# Side-chain edits in a minibinder against an archaeal GAF domain

A protein surface rich in charged and polar groups is already well served by water, so a binder must repay the cost of every group it buries. The site considered here, on an archaeal GAF domain-containing protein, poses this problem: lysines, carboxylates and amides surround only a few nonpolar side chains.

Target sequence: MQNTDFNALFKEFEGELKSGKADVASLTVKFLNRRVKHYNWVGIYMVHGDNLELLTYSGPKETEHTKIKVGDGICGLAAKKELTVVVPDVSKDSRYIACFPETKSEIVAPIFRDGKVIGEVDIDSDFVDPFTNQDRHFLDKITNLIGRRL

Starting 93-residue minibinder: NEEEENEEILRKMVVKAVRLWKDEGDEDKADELLYLAVELAKELGNTKIANAIRKYFVDPNIDELEKLFAKYPDDPDFDLTDEEYEAAVKVVQ

Here is the predicted structure of the unmutated complex.
């Protein structure tokens, strides 16, 4: 019984965020990784100049890609396009730069503050084609909410 | 001219997304088209339309998006052609 209720999850996330006791980035990656079954690795990258630098993550392993040039890979593409990018199957997408052998799909959602991309939420999934438009809307709400606090 | 044609294509894309959502109940196709439309809006420097689409992604309210183009959704001849769609794809590559 693994039906994800994103509206309920967003309300829970809002409640935890309003408590004000945890680091926003750490709270975000841990919440997403623990609560959504197909979010198997979750990271937040922040923009520094022409690069995306890993701020924090939640998942089984640290990535080798702690610094990514804007424009490179799916993370760089999402930052350049300034919108959420979904890769339903990484084996069929030449833009993908492999982080983990178990990863089968990826979604990257930019974080905005004052109309500018300041970072992004990067999610790897071990499932093929797990992301729906409900995931996109949920993550866009998350990134909008946390952008004001980062 | 080309700039005016691309602005009209952008408007047609948003109208088609509203029709997909409201008339066909196909929110997924509407969202896919709006993701392309926001890229085109950014390439054209149309920040008003780009911001309206981004607001829809955060808080989906198709009626608010429709209000930007109130007269267009009721005109069946105001329709995005396959050629116009392909032109939009080329602009945002």
């Amino acid at each position: 019984m693994q039906n994800t209720d994103f509206n309920a999850l967003f309300k829970e996330f809002e409640g935890e965020l309003k408590s004000g006791k945890a680091d926003v980035a750490s709270l975000t990656v841990k919440f997403l990784n623990r609560r959504v079954k197909h979010y198997n690795w979750v990271g937040i990258y922040m923009v520094h100049g022409d690069n995306l630098e890993l701020l924090t993550y939640s998942g089984p392993k640290e990535t080798e890609h702690t610094k990514i040039k804007v424009g490179d890979g799916i993370c760089g593409l999402a930052a350049k396009k300034e919108l959420t990018v979904v890769v339903p199957d990484v084996s069929k997408d030449s833009r993908y730069i492999a982080c983990f052998p178990e990863t089968k799909s990826e979604i990257v959602a930019p974080i905005f503050r004052d109309g500018k991309v300041i970072g992004e939420v990067d999610i790897d999934s071990d499932f093929v084609d797990p992301f729906t438009n409900q995931d996109r809307h949920f993550l866009d709400k998350i990134t909008n909410l946390i952008g004001r606090r980062l | 001219n080309e700039e005016e044609e691309n602005e009209e294509i952008l408007r047609k894309m948003v109208v088609k997304a509203v029709r997909l959502w409201k008339d066909e109940g196909d929110e997924d196709k509407a969202d896919e088209l709006l993701y392309l439309a926001v890229e085109l809006a950014k390439e054209l420097g149309n920040t008003k339309i780009a911001n309206a689409i981004r607001k829809y992604f955060v808080d989906p309210n198709i009626d608010e998006l429709e209000k930007l183009f109130a007269k267009y959704p009721d005109d069946p001849d105001f329709d995005l052609t396959d050629e116009e769609y392909e032109a939009a794809v080329k602009v945002v590559q």

All structures and binding outcomes are computer predictions, not measurements. Every edit is in the binder, and each variant is compared with the working design, the best one so far. The model cannot place the starting design on the target with confidence.

## Helix 2 and the amino terminus

The first variant, p.Asp31Ser, is less likely to bind, by the model. The edit replaces a helix 2 carboxylate with a small hydroxyl side chain. Neither version docks convincingly, so contacts cannot explain the decline.

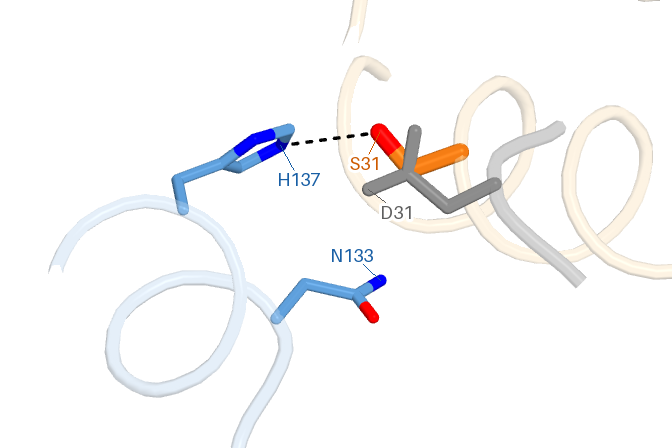
p.Asp31Ser with target Asn133 and His137; in close-ups the old side chain is gray, the new one orange and target residues blue. Each close-up shows one of several predicted models, with close polar atoms joined by dashes; the text follows the consensus of the predictions, so the two can differ.

With p.Asp28His, the predicted likelihood of binding also falls. A larger imidazole replaces the acid about a turn earlier in the helix, but the binder's placement remains too uncertain to suggest a cause.

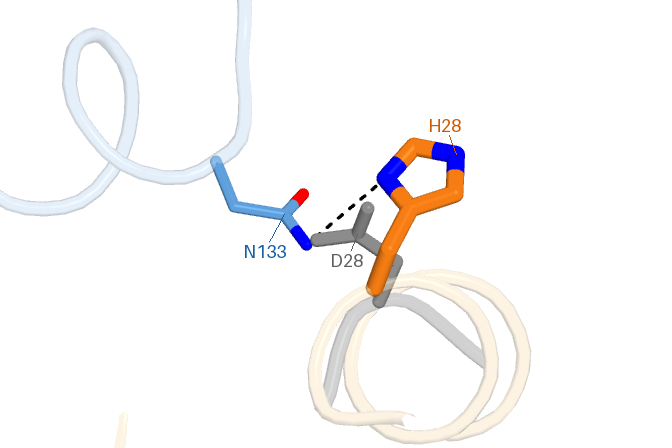
p.Asp28His with target Asn133.

Combining p.Asn1Ser and p.Val38Gly makes binding less likely in the model. One edit alters the terminal loop and the other removes a side chain from helix 2. No reliable complex emerges, and their effects cannot be separated.

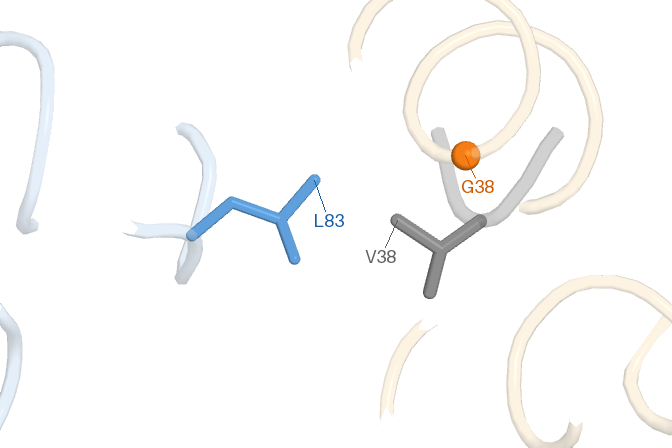
p.Val38Gly with target Leu83.

## Helices 2 and 3 along the target surface

The model finds p.Ala50Lys more likely to bind, and it becomes the working design. The binder now settles into a defined position, although the new helix 3 lysine makes no consistent contact with the target. Any effect of its charge or length may be indirect.

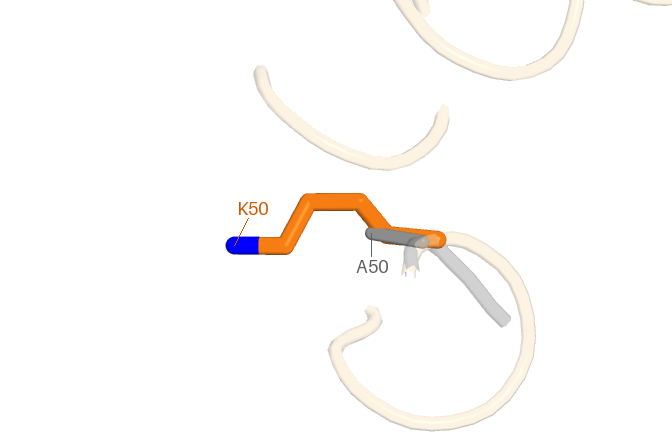
p.Ala50Lys, with no target residue near enough to draw.

The pair p.Glu32Arg and p.Phe57Tyr is far less likely to bind, by the model. In the working design, Glu32 grazes target Asn133 and the backbone of Phe57 hydrogen-bonds to target His137. With the charge reversed and a hydroxyl added to the ring, the docking becomes uncertain. Either edit could be responsible.

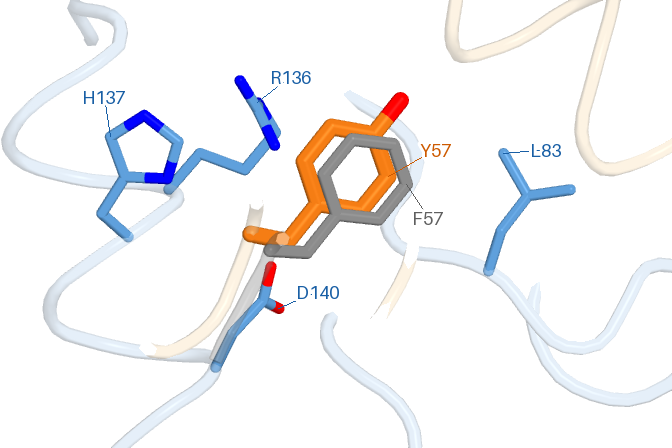
p.Phe57Tyr with target Leu83, Arg136, His137 and Asp140.

For p.Lys42Phe, the predicted chance of binding is essentially unchanged. Lys42 in helix 2 lies against target Lys81 and Glu82, whereas the ring meets only Lys81. Binder Arg54 gives up its salt bridge and hydrogen bond with target Glu82 and rests on target Leu83, which binder Glu39 leaves. These exchanges appear to balance, and the edit is not kept.

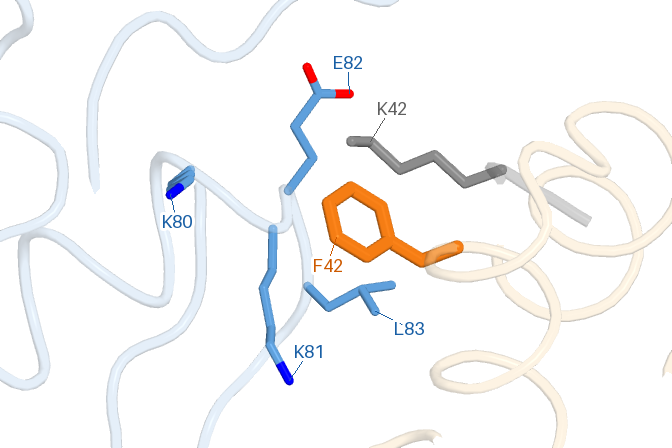
p.Lys42Phe with target Lys80, Lys81, Glu82 and Leu83.

Tested alone, p.Val38Gly is far more likely to bind, by the model, and is carried forward. Valine presses against target Leu83, while glycine only brushes it. Binder Tyr35 now packs against target Thr84 and hydrogen-bonds to its backbone, and binder Lys42 replaces Arg54 as the salt-bridge partner of target Glu82.

Removing the branched side chain may let helix 2 sit more favorably. The earlier Gly38 variant carried Ser1 and lacked Lys50, so the benefit seems to depend on context.

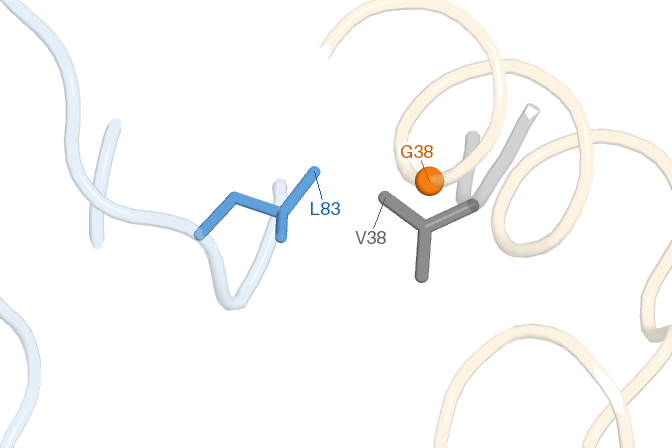
p.Val38Gly with target Leu83.

## Positions facing target Asn133 and His137

Predicted binding becomes far less likely with p.Glu32Tyr. The glutamate makes only glancing contact with target Asn133, yet with tyrosine the model can no longer position the binder. A bulky, rigid ring may not fit here.

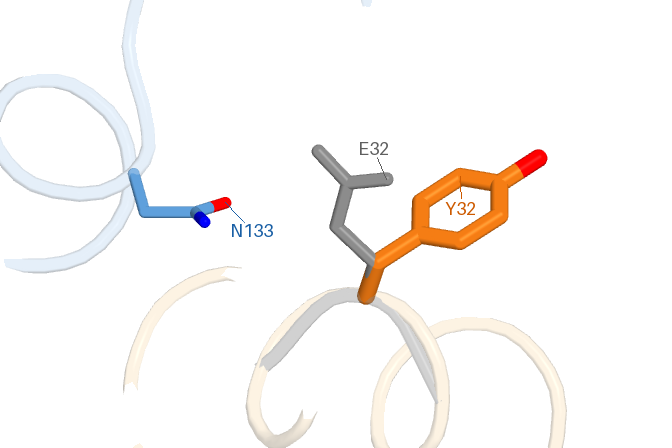
p.Glu32Tyr laid onto the earlier design's pose, with target Asn133.

On its own, p.Phe57Tyr is much less likely to bind, by the model. Phe57 nestles against target Arg136, His137 and Asp140 while its backbone hydrogen-bonds to His137. Tyrosine leaves no dependable complex, perhaps because its hydroxyl lacks room or a partner. This edit alone could account for the earlier decline alongside Arg32.

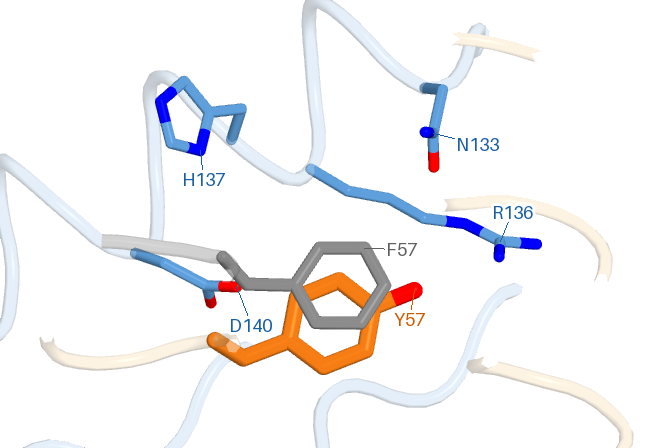
p.Phe57Tyr with target Asn133, Arg136, His137 and Asp140.

The variant p.Glu32Thr is more likely to bind, by the model, and joins the working design. Threonine hydrogen-bonds to target Asn133, which glutamate only skims. A short polar side chain seems to suit this amide better than a long charged one or an aromatic ring.

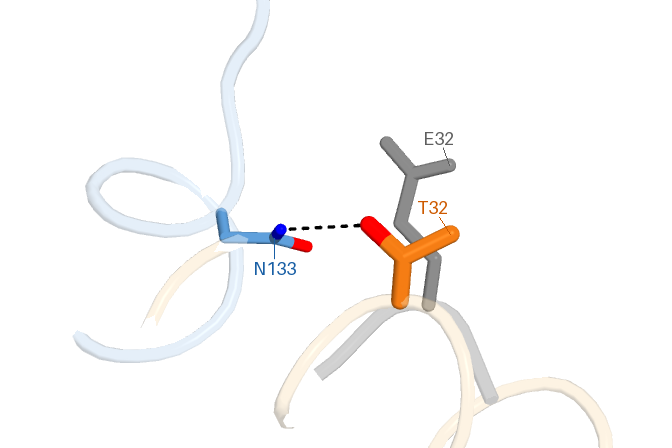
p.Glu32Thr with target Asn133.

## The two ends of helix 2

Together, p.Asp28Asn and p.Lys42Phe leave the modelled likelihood of binding about level. Asn28 preserves the aspartate's backbone and side-chain hydrogen bonds to target Asn133, suggesting that the charge is dispensable. Phe42 lies against target Lys80 and Lys81 but forfeits the lysine's salt bridge with target Glu82. Binder Glu39 loses touch with target Leu83, and binder Val92 loses its backbone hydrogen bond to target Lys81. Neither edit is retained.

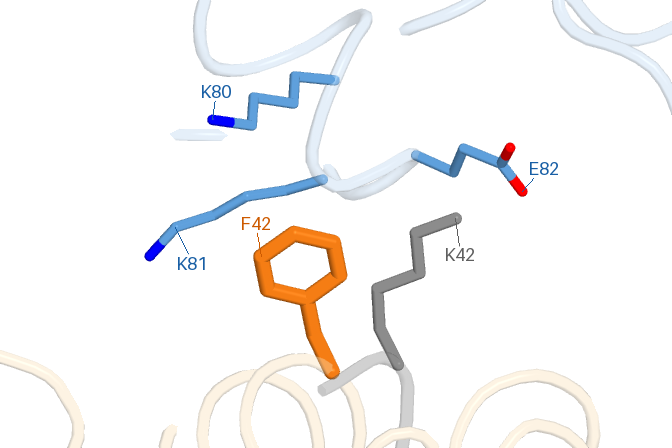
p.Lys42Phe with target Lys80, Lys81 and Glu82.

The model rates p.Glu39Arg far less likely to bind. Glu39 forms a salt bridge with target Lys81 and packs against target Leu83. Arginine keeps the packing but loses the ion pair and brings positive charge close to target Arg95. The backbone hydrogen bond from binder Val92 to target Lys81 also disappears. Repulsion in place of attraction is the probable cause.

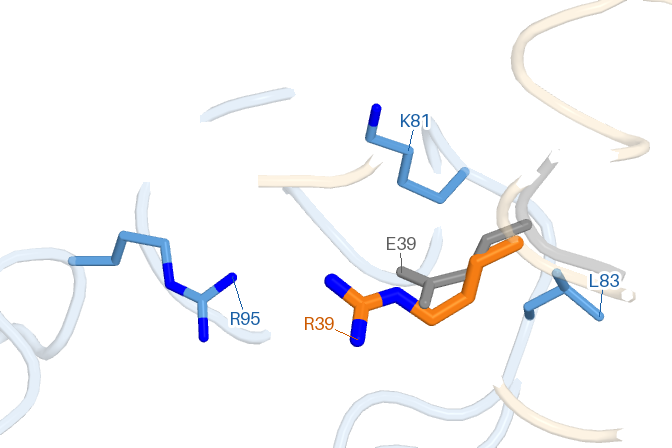
p.Glu39Arg with target Lys81, Leu83 and Arg95.

With p.Asp28Leu, the predicted chance of binding drops steeply. Leucine is similar to aspartate in shape but cannot make its side-chain hydrogen bond to target Asn133, and the model loses confidence in the complex. Together with the histidine and asparagine variants, this suggests a need for a compact polar group.

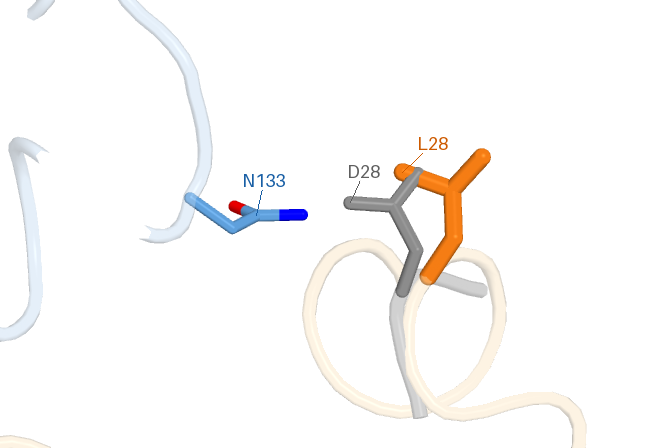
p.Asp28Leu laid onto the earlier design's pose, with target Asn133.

## Helix 5

The edit p.Asp82Glu leaves the binder about as likely to bind, by the model, and is set aside. Neither acid contacts the target consistently, so an extra methylene has little to act on.

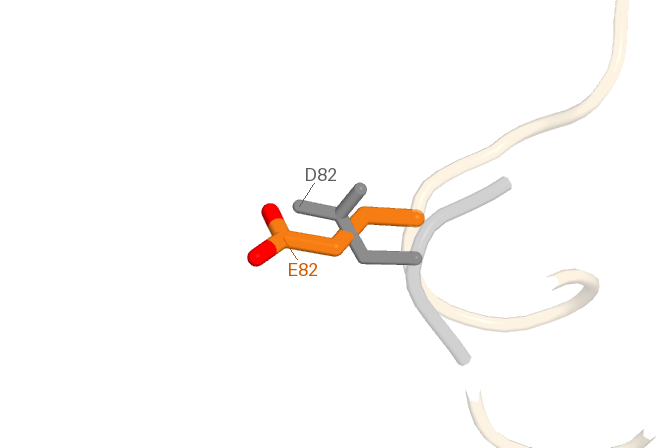
p.Asp82Glu, with no target residue near enough to draw.

For p.Val92Ile, the model sees no appreciable change in the likelihood of binding. The backbone hydrogen bond from Val92 to target Lys81 gives way to a faint contact, suggesting that this bond contributes little. Valine stays.

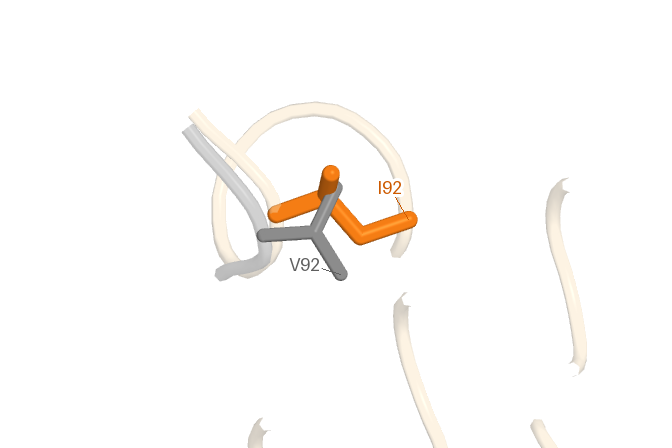
p.Val92Ile, with no target residue near enough to draw.

## Helix 2 against target residues 80 to 84

A variant with p.Tyr35Ala and p.Lys42Phe is more likely to bind, by the model, and both edits are kept. Tyr35 packs against target Thr84 and Arg136 and hydrogen-bonds to the Thr84 backbone, whereas alanine only grazes Arg136. Phe42 again trades the salt bridge with target Glu82 for packing on target Lys80 and Lys81. Binder Lys50 comes to rest on target Leu83 as binder Glu39 leaves it, and the backbone hydrogen bond of binder Val92 is lost.

The contacts do not readily explain the gain. Phe42 brings no improvement in the earlier variants, but Ala35 is never tested alone, so the credit stays with the pair.

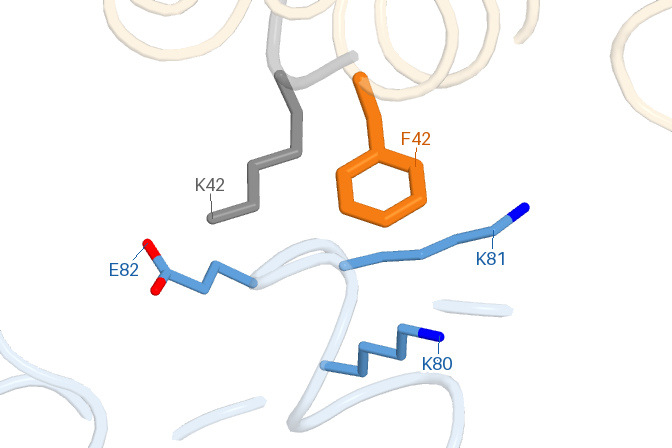
p.Lys42Phe with target Lys80, Lys81 and Glu82.

## The assembled interface

The best design overall carries p.Glu32Thr, p.Tyr35Ala, p.Val38Gly, p.Lys42Phe and p.Ala50Lys. By the model, it is far more likely to bind than the starting design, and its interface is predicted with confidence.

Final sequence: NEEEENEEILRKMVVKAVRLWKDEGDEDKADTLLALAGELAFELGNTKIKNAIRKYFVDPNIDELEKLFAKYPDDPDFDLTDEEYEAAVKVVQ

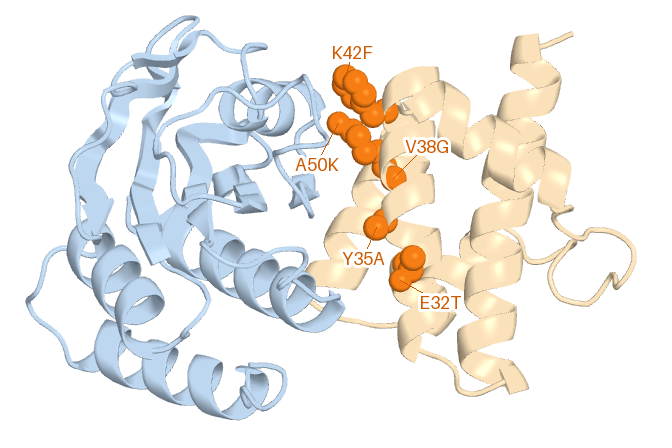
The final complex, with the target pale blue, the binder pale orange and side chains that differ from the start as orange spheres.

The predictions favor compact polar side chains facing target Asn133: aspartate or asparagine at binder position 28, and threonine at 32. Binder Asp31 packs against target Asn133 and His137 and hydrogen-bonds to the histidine. Binder Phe57 lies across target Arg136, His137 and Asp140, with binder Tyr56 and Pro60 also packing on His137 and binder Val58 on target Asp140 and Asn144.

Complementary charges complete the modelled interface. Binder Glu39 pairs with target Lys81, binder Lys50 with target Glu82, and binder Arg54 with target Asp140. Arg54 also reaches target Phe112 and Thr143, although its identity is never varied. Near target Leu83, the model favors glycine over valine at binder position 38 in the Lys50 background, and it prefers Ala35 and Phe42 as a pair.

The predictions argue against leucine or histidine at binder position 28, serine at 31, tyrosine at 32 or 57, and arginine at 39. Conservative edits at binder positions 82 and 92 make little predicted difference.